Design review of a minibinder for a glucose-subfamily PTS IIA component

The target is the glucose-subfamily IIA component of the Garciella nitratireducens PTS system: MFFSKKELLYSPLKGMIFPITQAPDEAFSQKMIGDGICIDPEDGLVVSPVNGTVTTILPSKHAIGIQTKKGNEILVHFGMDTVSLNGEGFTQRVKTGDKVKVGDLILEVNLQKIRDKVPSLITPVVITNMEGKIIRVLKEGQVNRGEEIIEIK

The starting binder has 80 residues: RKILIKIPGPPGFDAASVKAAAEKLKERMKKFGIDVDVDFDEKTKELTPKAKDNKTGREVKHIEIVLNLNGNLILEILFD

Backbone model:
């Protein structure tokens, strides 16, 4: 227990969860960015999937990275091709360097504004530093924010 | 087509550390058939990513990198 490498990720979104290999974008479905899952979101409220520190906010605000105390780096990348929106429809609720807990609001997305401007709202949630790690996906189908979705080992 | 991306480096993060991060990214992407190169201009602190999909020959529509607080490069890449 004292030296456990196990760590849980919690759903940052409400929606339908499915395997990363079914992402509608090859960079994610081929795991070029990392390993994880996709969520097809029901709304635009995005919460932290882990306790940790915000290490990354991409310039267009569509993706936020958080590192846990165990050193796992989690990227939540809202939608597909959403970098092209140049920040339209995204309101960050955190800054790089902020400490966050599971369930803390990190991003608000105006789905009505962006839905017709990108090919998909499907949102990868990936571990970007998989060296020496494996994951077990804990959930299929519908998830709520804060539900356990992935065990990193 | 190439996209020049300027990012600020953290204080004390030197050219050698950036080059090491870039080599890590390059090796990771190589196994997917994607040739990534990252040029770092020490004077301007600018990172210039380039990518080519040697496996399929498809165009890289967008490439962007961000140096995170841990000194790792986070990649955004879109293909045609």
């Amino acid at each position: 227990m004292f030296f456990s490498k196990k760590e849980l990720l919690y759903s940052p979104l409400k929606g339908m969860i499915f395997p990363i290999t079914q992402a509608p974008d090859e960079a994610f479905s081929q795991k070029m960015i990392g390993d994880g899952i996709c969520i097809d979101p029901e709304d635009g409220l995005v919460v932290s999937p882990v306790n940790g520190t915000v290490t990354t906010i991409l310039p267009s605000k569509h993706a936020i990275g958080i590192q846990t105390k165990k050193g796992n780096e989690i990227l939540v990348h809202f939608g597909m091709d959403t970098v092209s929106l140049n920040g339209e429809g995204f309101t960050q609720r955190v800054k790089t360097g902020d400490k966050v807990k599971v369930g803390d609001l990190i991003l608000e997305v105006n789905l009505q504004k962006i839905r017709d401007k990108v090919p998909s709202l499907i949102t990868p949630v990936v571990i970007t530093n998989m060296e020496g790690k494996i994951i077990r996906v804990l959930k299929e189908g519908q998830v709520n924010r804060g539900e356990e979705i992935i065990e990193i080992k | 087509r190439k996209i020049l991306i300027k990012i600020p480096g953290p204080p004390g993060f030197d050219a050698a550390s950036v080059k090491a991060a870039a080599e890590k990214l390059k090796e990771r992407m190589k196994k997917f058939g994607i040739d990534v190169d990252v040029d770092f201009d020490e004077k301007t602190k600018e990172l210039t990513p380039k990518a080519k999909d040697n496996k399929t020959g498809r165009e890289v529509k967008h490439i962007e990198i961000v140096l995170n607080l841990n000194g790792n490069l986070i990649l955004e890449i879109l293909f045609d």

The site includes the target's strand residues T55, T56, E73 and H77, loop residues M32, I33, L58, P59 and H62, and helical F28 and V83. The starting binder meets it mainly through strands 4 and 5 and helix 1. All structures and binding outcomes here are computed, with none measured. Each mutant is built on and compared with the reference, the best design so far.

L69M/L78D changes a loop leucine lying against target T55 and T96 and a strand 5 leucine beside target D81. It is predicted to bind worse. The binder shifts, and M69 keeps the leucine's contacts while reaching target G97. D78 brings a negative charge close to the target's D81, so repulsion is a plausible cause.

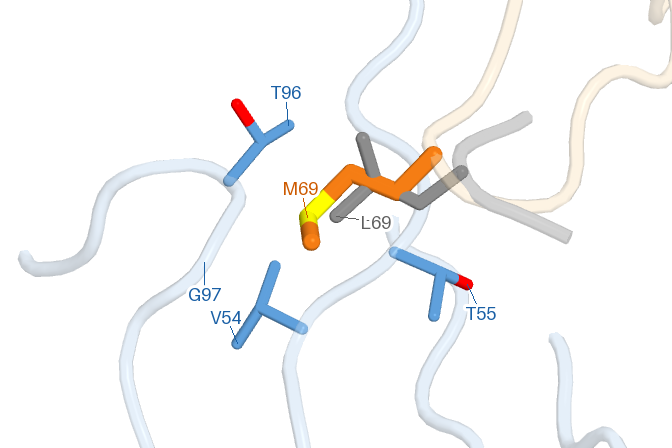
L69M with target V54, T55, T96 and G97; close-ups show the old side chain in gray, the new in orange and the target in blue. Here and below, any dashes link polar atoms that lie close in one sampled model; only those that persist from model to model count as bonds in the text.

R28S/V66R replaces a helix 1 arginine hydrogen-bonded to the backbone of target M32 and a strand 4 valine resting on target L58 and P59. The predicted effect is strongly negative. No reliable complex emerges, but a long, charged arginine may fit poorly against that nonpolar pair.

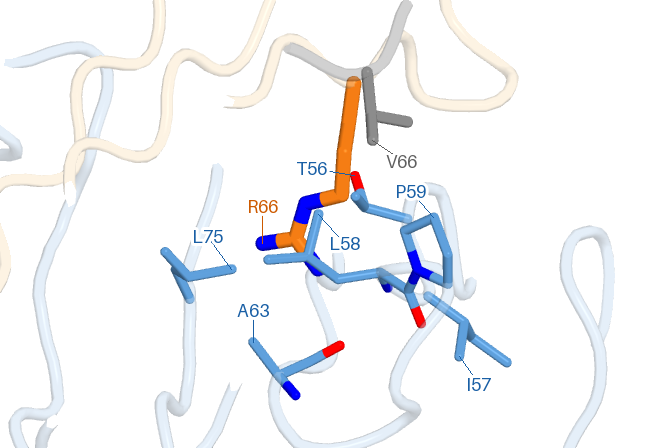
V66R laid onto the earlier pose, with target T56, L58, P59 and L75.

In L69F/E76V/F79Y, the original L69 makes a backbone hydrogen bond with target T55, E76 on strand 5 hydrogen-bonds to target H62 and H77, and F79 touches target M32. This mutant is predicted to bind far worse. In a shifted pose, F69 loses T55, while V76 and Y79 only graze the target. Valine cannot hydrogen-bond to the histidines, which probably contributes.

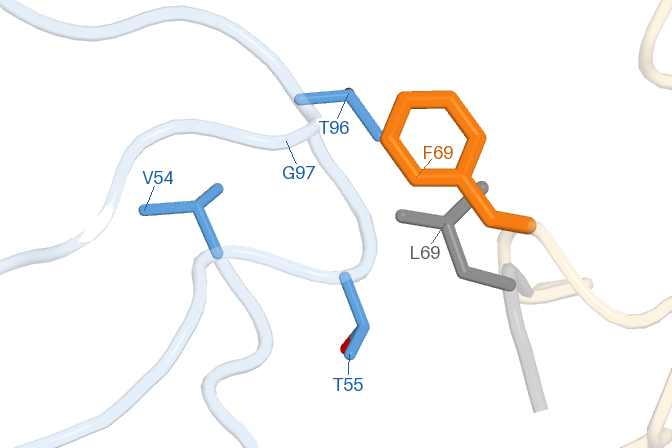
L69F with target V54, T55, T96 and G97.

R58Y/E64L exchanges a loop arginine salt-bridged to target E26 and a strand 4 glutamate against target P59. It is predicted to diminish binding sharply. The placement is too uncertain to show new contacts, though leucine may be unsuitable so near the target's polar S60.

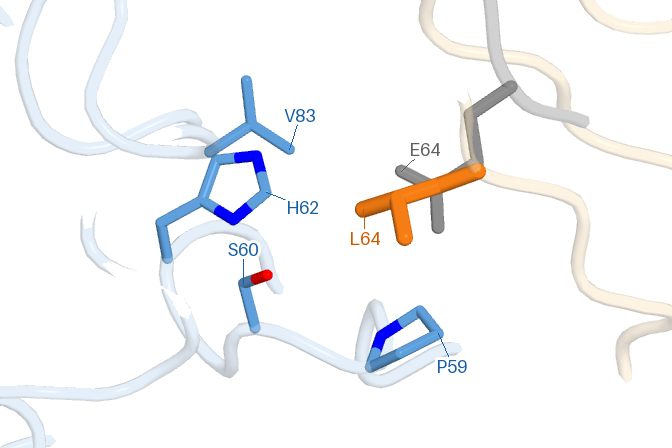
E64L with target P59, S60, H62 and V83.

R58Y/I77P alters the same arginine along with a strand 5 isoleucine that brushes target A27 and I33. The pair is predicted to be highly deleterious. Y58 has no lasting contact, and P77 settles against target A27 and F28. Proline lacks a backbone NH and may disturb the strand despite these contacts.

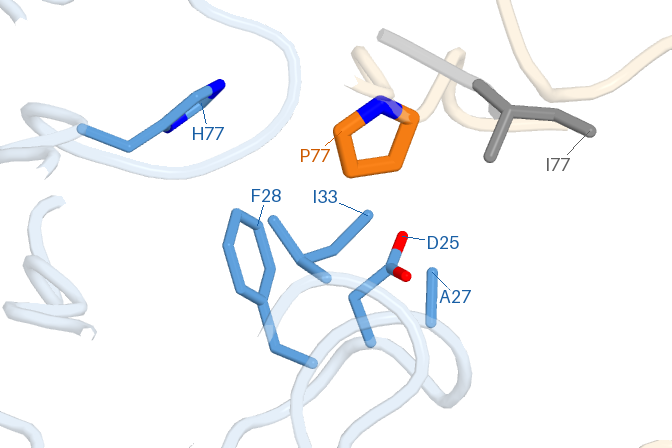
I77P with target D25, A27, F28, I33 and H77.

R58F/F79H replaces the binder's partners for target E26 and M32. It is predicted to be roughly neutral. Neither new residue engages the target, but the binder shifts, bringing its strand 1 residues K2 and L4 onto target D25, F28 and I33. The E26 salt bridge therefore looks dispensable.

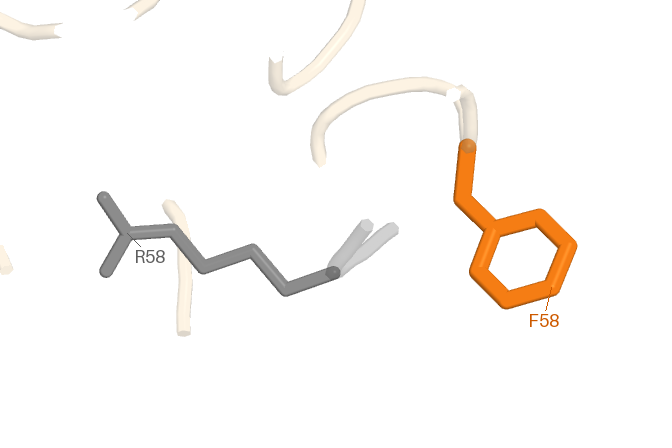
R58F, with the old binder laid onto the new pose and no target residue near enough to draw.

R28Y/E76S changes the arginine bonded to the backbone of target M32 and the glutamate bonded to target H62 and H77. Predicted binding is much worse. No dependable pose results, but serine is uncharged and probably too short to span the histidines.

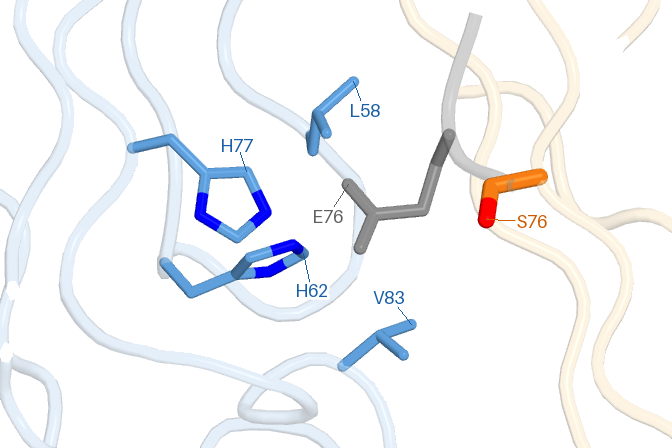
E76S with target L58, H62, H77 and V83.

R58Q/I74L/I77K alters the partner of target E26 and two strand 5 isoleucines, I74 against target T56 and L75, and I77 near target A27 and I33. The predicted effect is severely negative, and the complex is too uncertain to interpret. Losing two strand-favoring, beta-branched residues could be responsible.

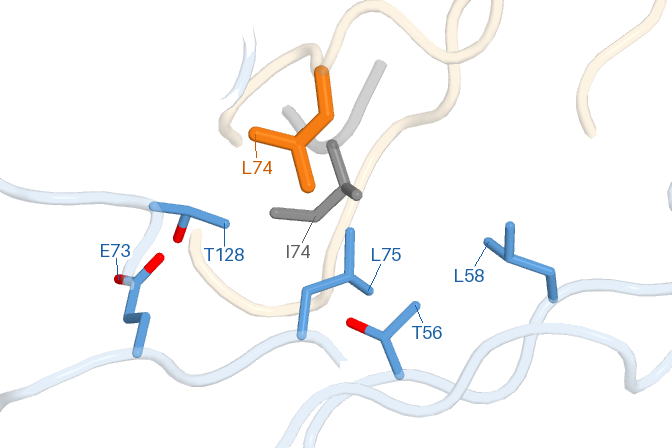
I74L with target T56, L58, E73, L75 and T128.

R28N/V66A shortens the arginine at the backbone of target M32 and the valine on target L58 and P59. Predicted binding hardly changes. N28 makes no steady contact, A66 only skims the target, and strand 1 again moves in. Its contacts may offset the losses, and position 66 seems more tolerant of a small side chain than a large charged one.

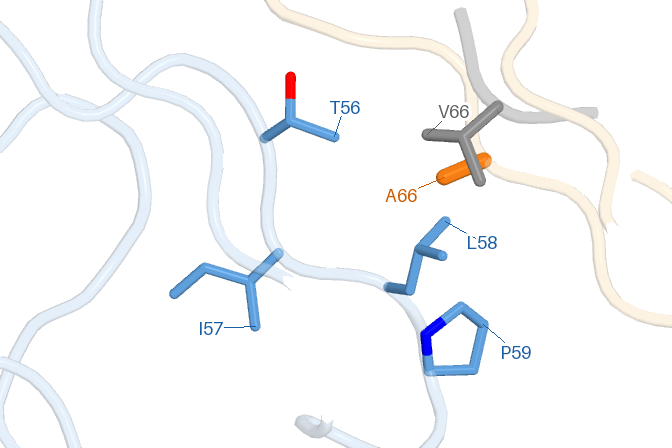
V66A with target T56, I57, L58 and P59.

F32Y/F79L changes two phenylalanines touching target M32, with F32 on helix 1 also reaching target K31. This mutant is predicted to bind about as well as the reference. Y32 stays on M32, L79 disengages, and strand 1 gains contacts as the pose shifts. The ring at 79 appears unnecessary.

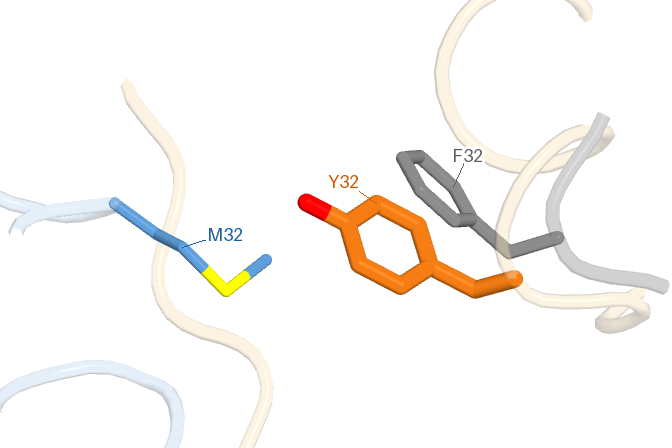
F32Y with target M32, the old binder laid onto the new pose.

I7V/N68T pairs a strand 1 position that has no steady target contact with a strand 4 asparagine that touches target T55 and hydrogen-bonds to target E73. It is predicted to bind better and becomes the reference. T68 gives up that bond and sits against target T55 and T56, while V7 stays out of contact. The binder shifts, trading several helix 1 contacts for those of K2 and L4. Threonine's strand preference and methyl group may help, but similar shifts accompanied neutral mutants, and neither mutation is tested alone.

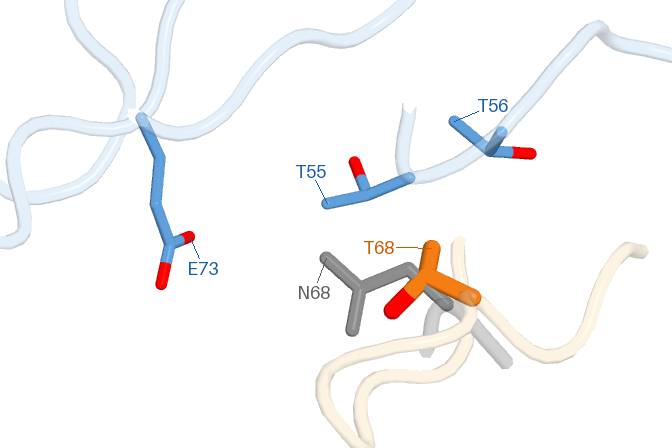
N68T with target T55, T56 and E73.

L4E/E76D changes the leucine now resting on target F28 and I33 and the glutamate bonded to target H62 and H77. It is predicted to be strongly deleterious. D76 retains both hydrogen bonds, but E4 leaves the surface and its neighbors K2 and K6 lose contacts. A charge at the hydrophobic patch is a likely cause, although the shorter acid at 76 may also matter.

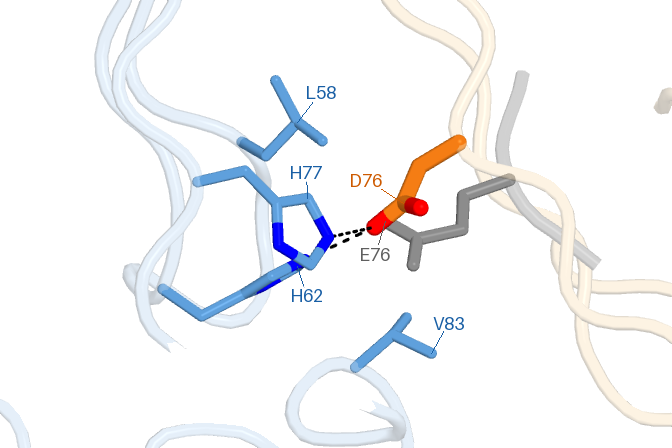
E76D with target L58, H62, H77 and V83.

In R1M/E64Q, the original R1 has no steady contact, while E64 now touches target P59 and V83 and hydrogen-bonds to the side chain and backbone of target S60. The predicted effect is negligible. M1 grazes target D25 and E26, and Q64 preserves the S60 bonds. Position 64 thus appears to need hydrogen bonding more than charge, consistent with the earlier leucine result.

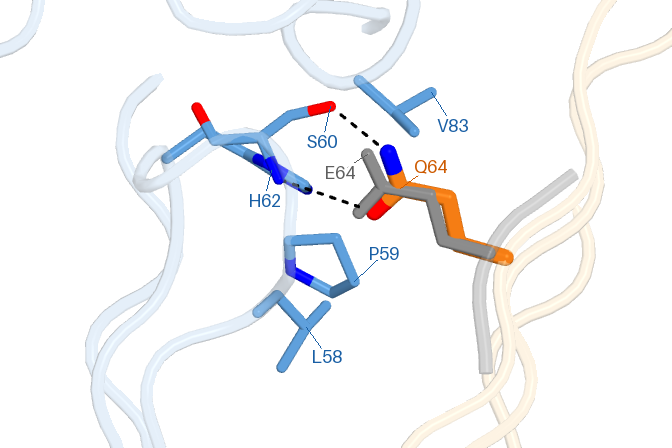
E64Q with target L58, P59, S60, H62 and V83.

K2H/K6L/H62A changes three binder residues. K2 touches target D25 and A27, K6 forms a salt bridge with target E73 and hydrogen-bonds to target T128, and the binder's H62 on strand 4 hydrogen-bonds to target S84 and N86. The combination is predicted to boost binding and is carried forward. H2 hydrogen-bonds to target D25, L6 leans on target T128, and A62 stays against target V83 and S84. Binder N72 gains a hydrogen bond to target E73. The new bonds may compensate for those lost, but the contacts do not single out a cause.

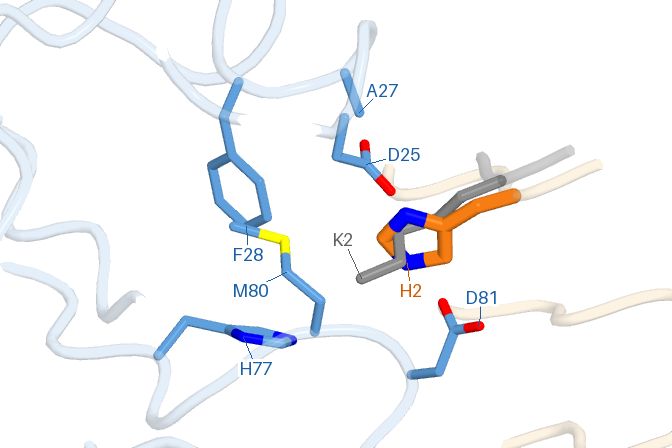
K2H with target D25, A27, F28, H77 and D81.

I65V/E76N trims a strand 4 isoleucine that just reaches target P59 and replaces the glutamate between the target histidines. The predicted loss of binding is large. V65 remains peripheral, while N76 keeps the bond to target H62 but loses the one to target H77. The shorter, neutral side chain is the likelier cause, since every mutant lacking E76 fares much worse in prediction, though each carries other mutations.

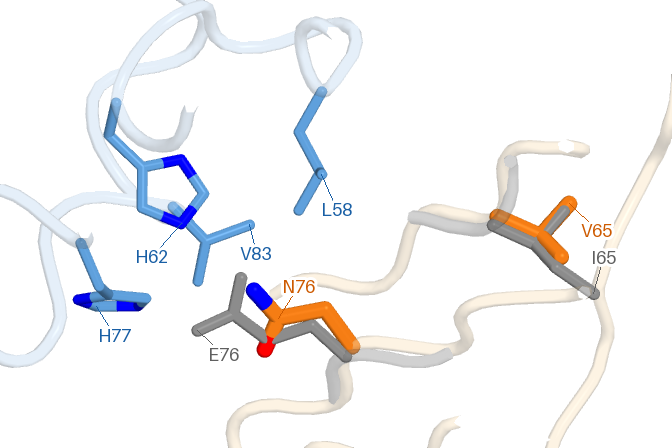
E76N and I65V, with target L58, H62, H77 and V83.

L4I/F13H changes the leucine on target F28 and I33 and a loop phenylalanine with no steady target contact. It is predicted to be beneficial and becomes the reference. I4 keeps both contacts, H13 stays clear, and binder I3 and I5 now reach target M32. A beta-branched hydrophobic residue may seat strand 1 better, though F13H could contribute indirectly.

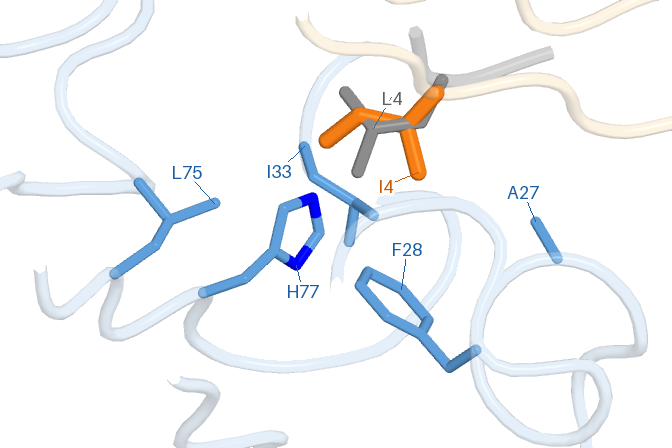
L4I with target A27, F28, I33, L75 and H77.

The best design overall combines I7V/N68T, K2H/K6L/H62A and L4I/F13H. It has a confidently modelled interface and is predicted to bind far better than the start: RHIIILVPGPPGHDAASVKAAAEKLKERMKKFGIDVDVDFDEKTKELTPKAKDNKTGREVKAIEIVLTLNGNLILEILFD

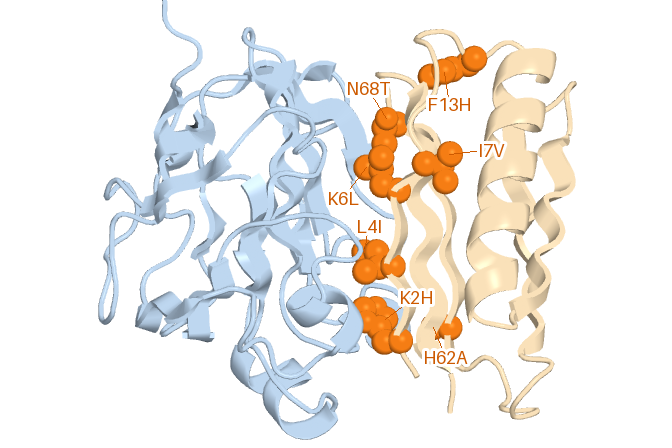
The final complex, with the target pale blue, the binder pale orange and side chains differing from the start as orange spheres.

The predictions favor a binder that covers the target's F28, M32 and I33 with hydrophobic strand 1 residues at positions 3 to 6, with H2 hydrogen-bonding to target D25. They favor glutamate at 76 for target H62 and H77, and glutamate or glutamine at 64 for target S60. Target T55 and T56 suit threonine at 68, followed by a leucine at 69 whose backbone bonds to T55, while N70 and N72 supply hydrogen bonds to target E73. Compact nonpolar residues serve at 62 and 66, and leucine at 78. The starting contacts of R28, R58 and F79 appear expendable. Because mutations are only tested in combination, the cautions are inferences: avoid charge at 4, arginine at 66, leucine at 64, aromatic bulk at 69, shorter side chains at 76, proline in strand 5 and an acid beside target D81.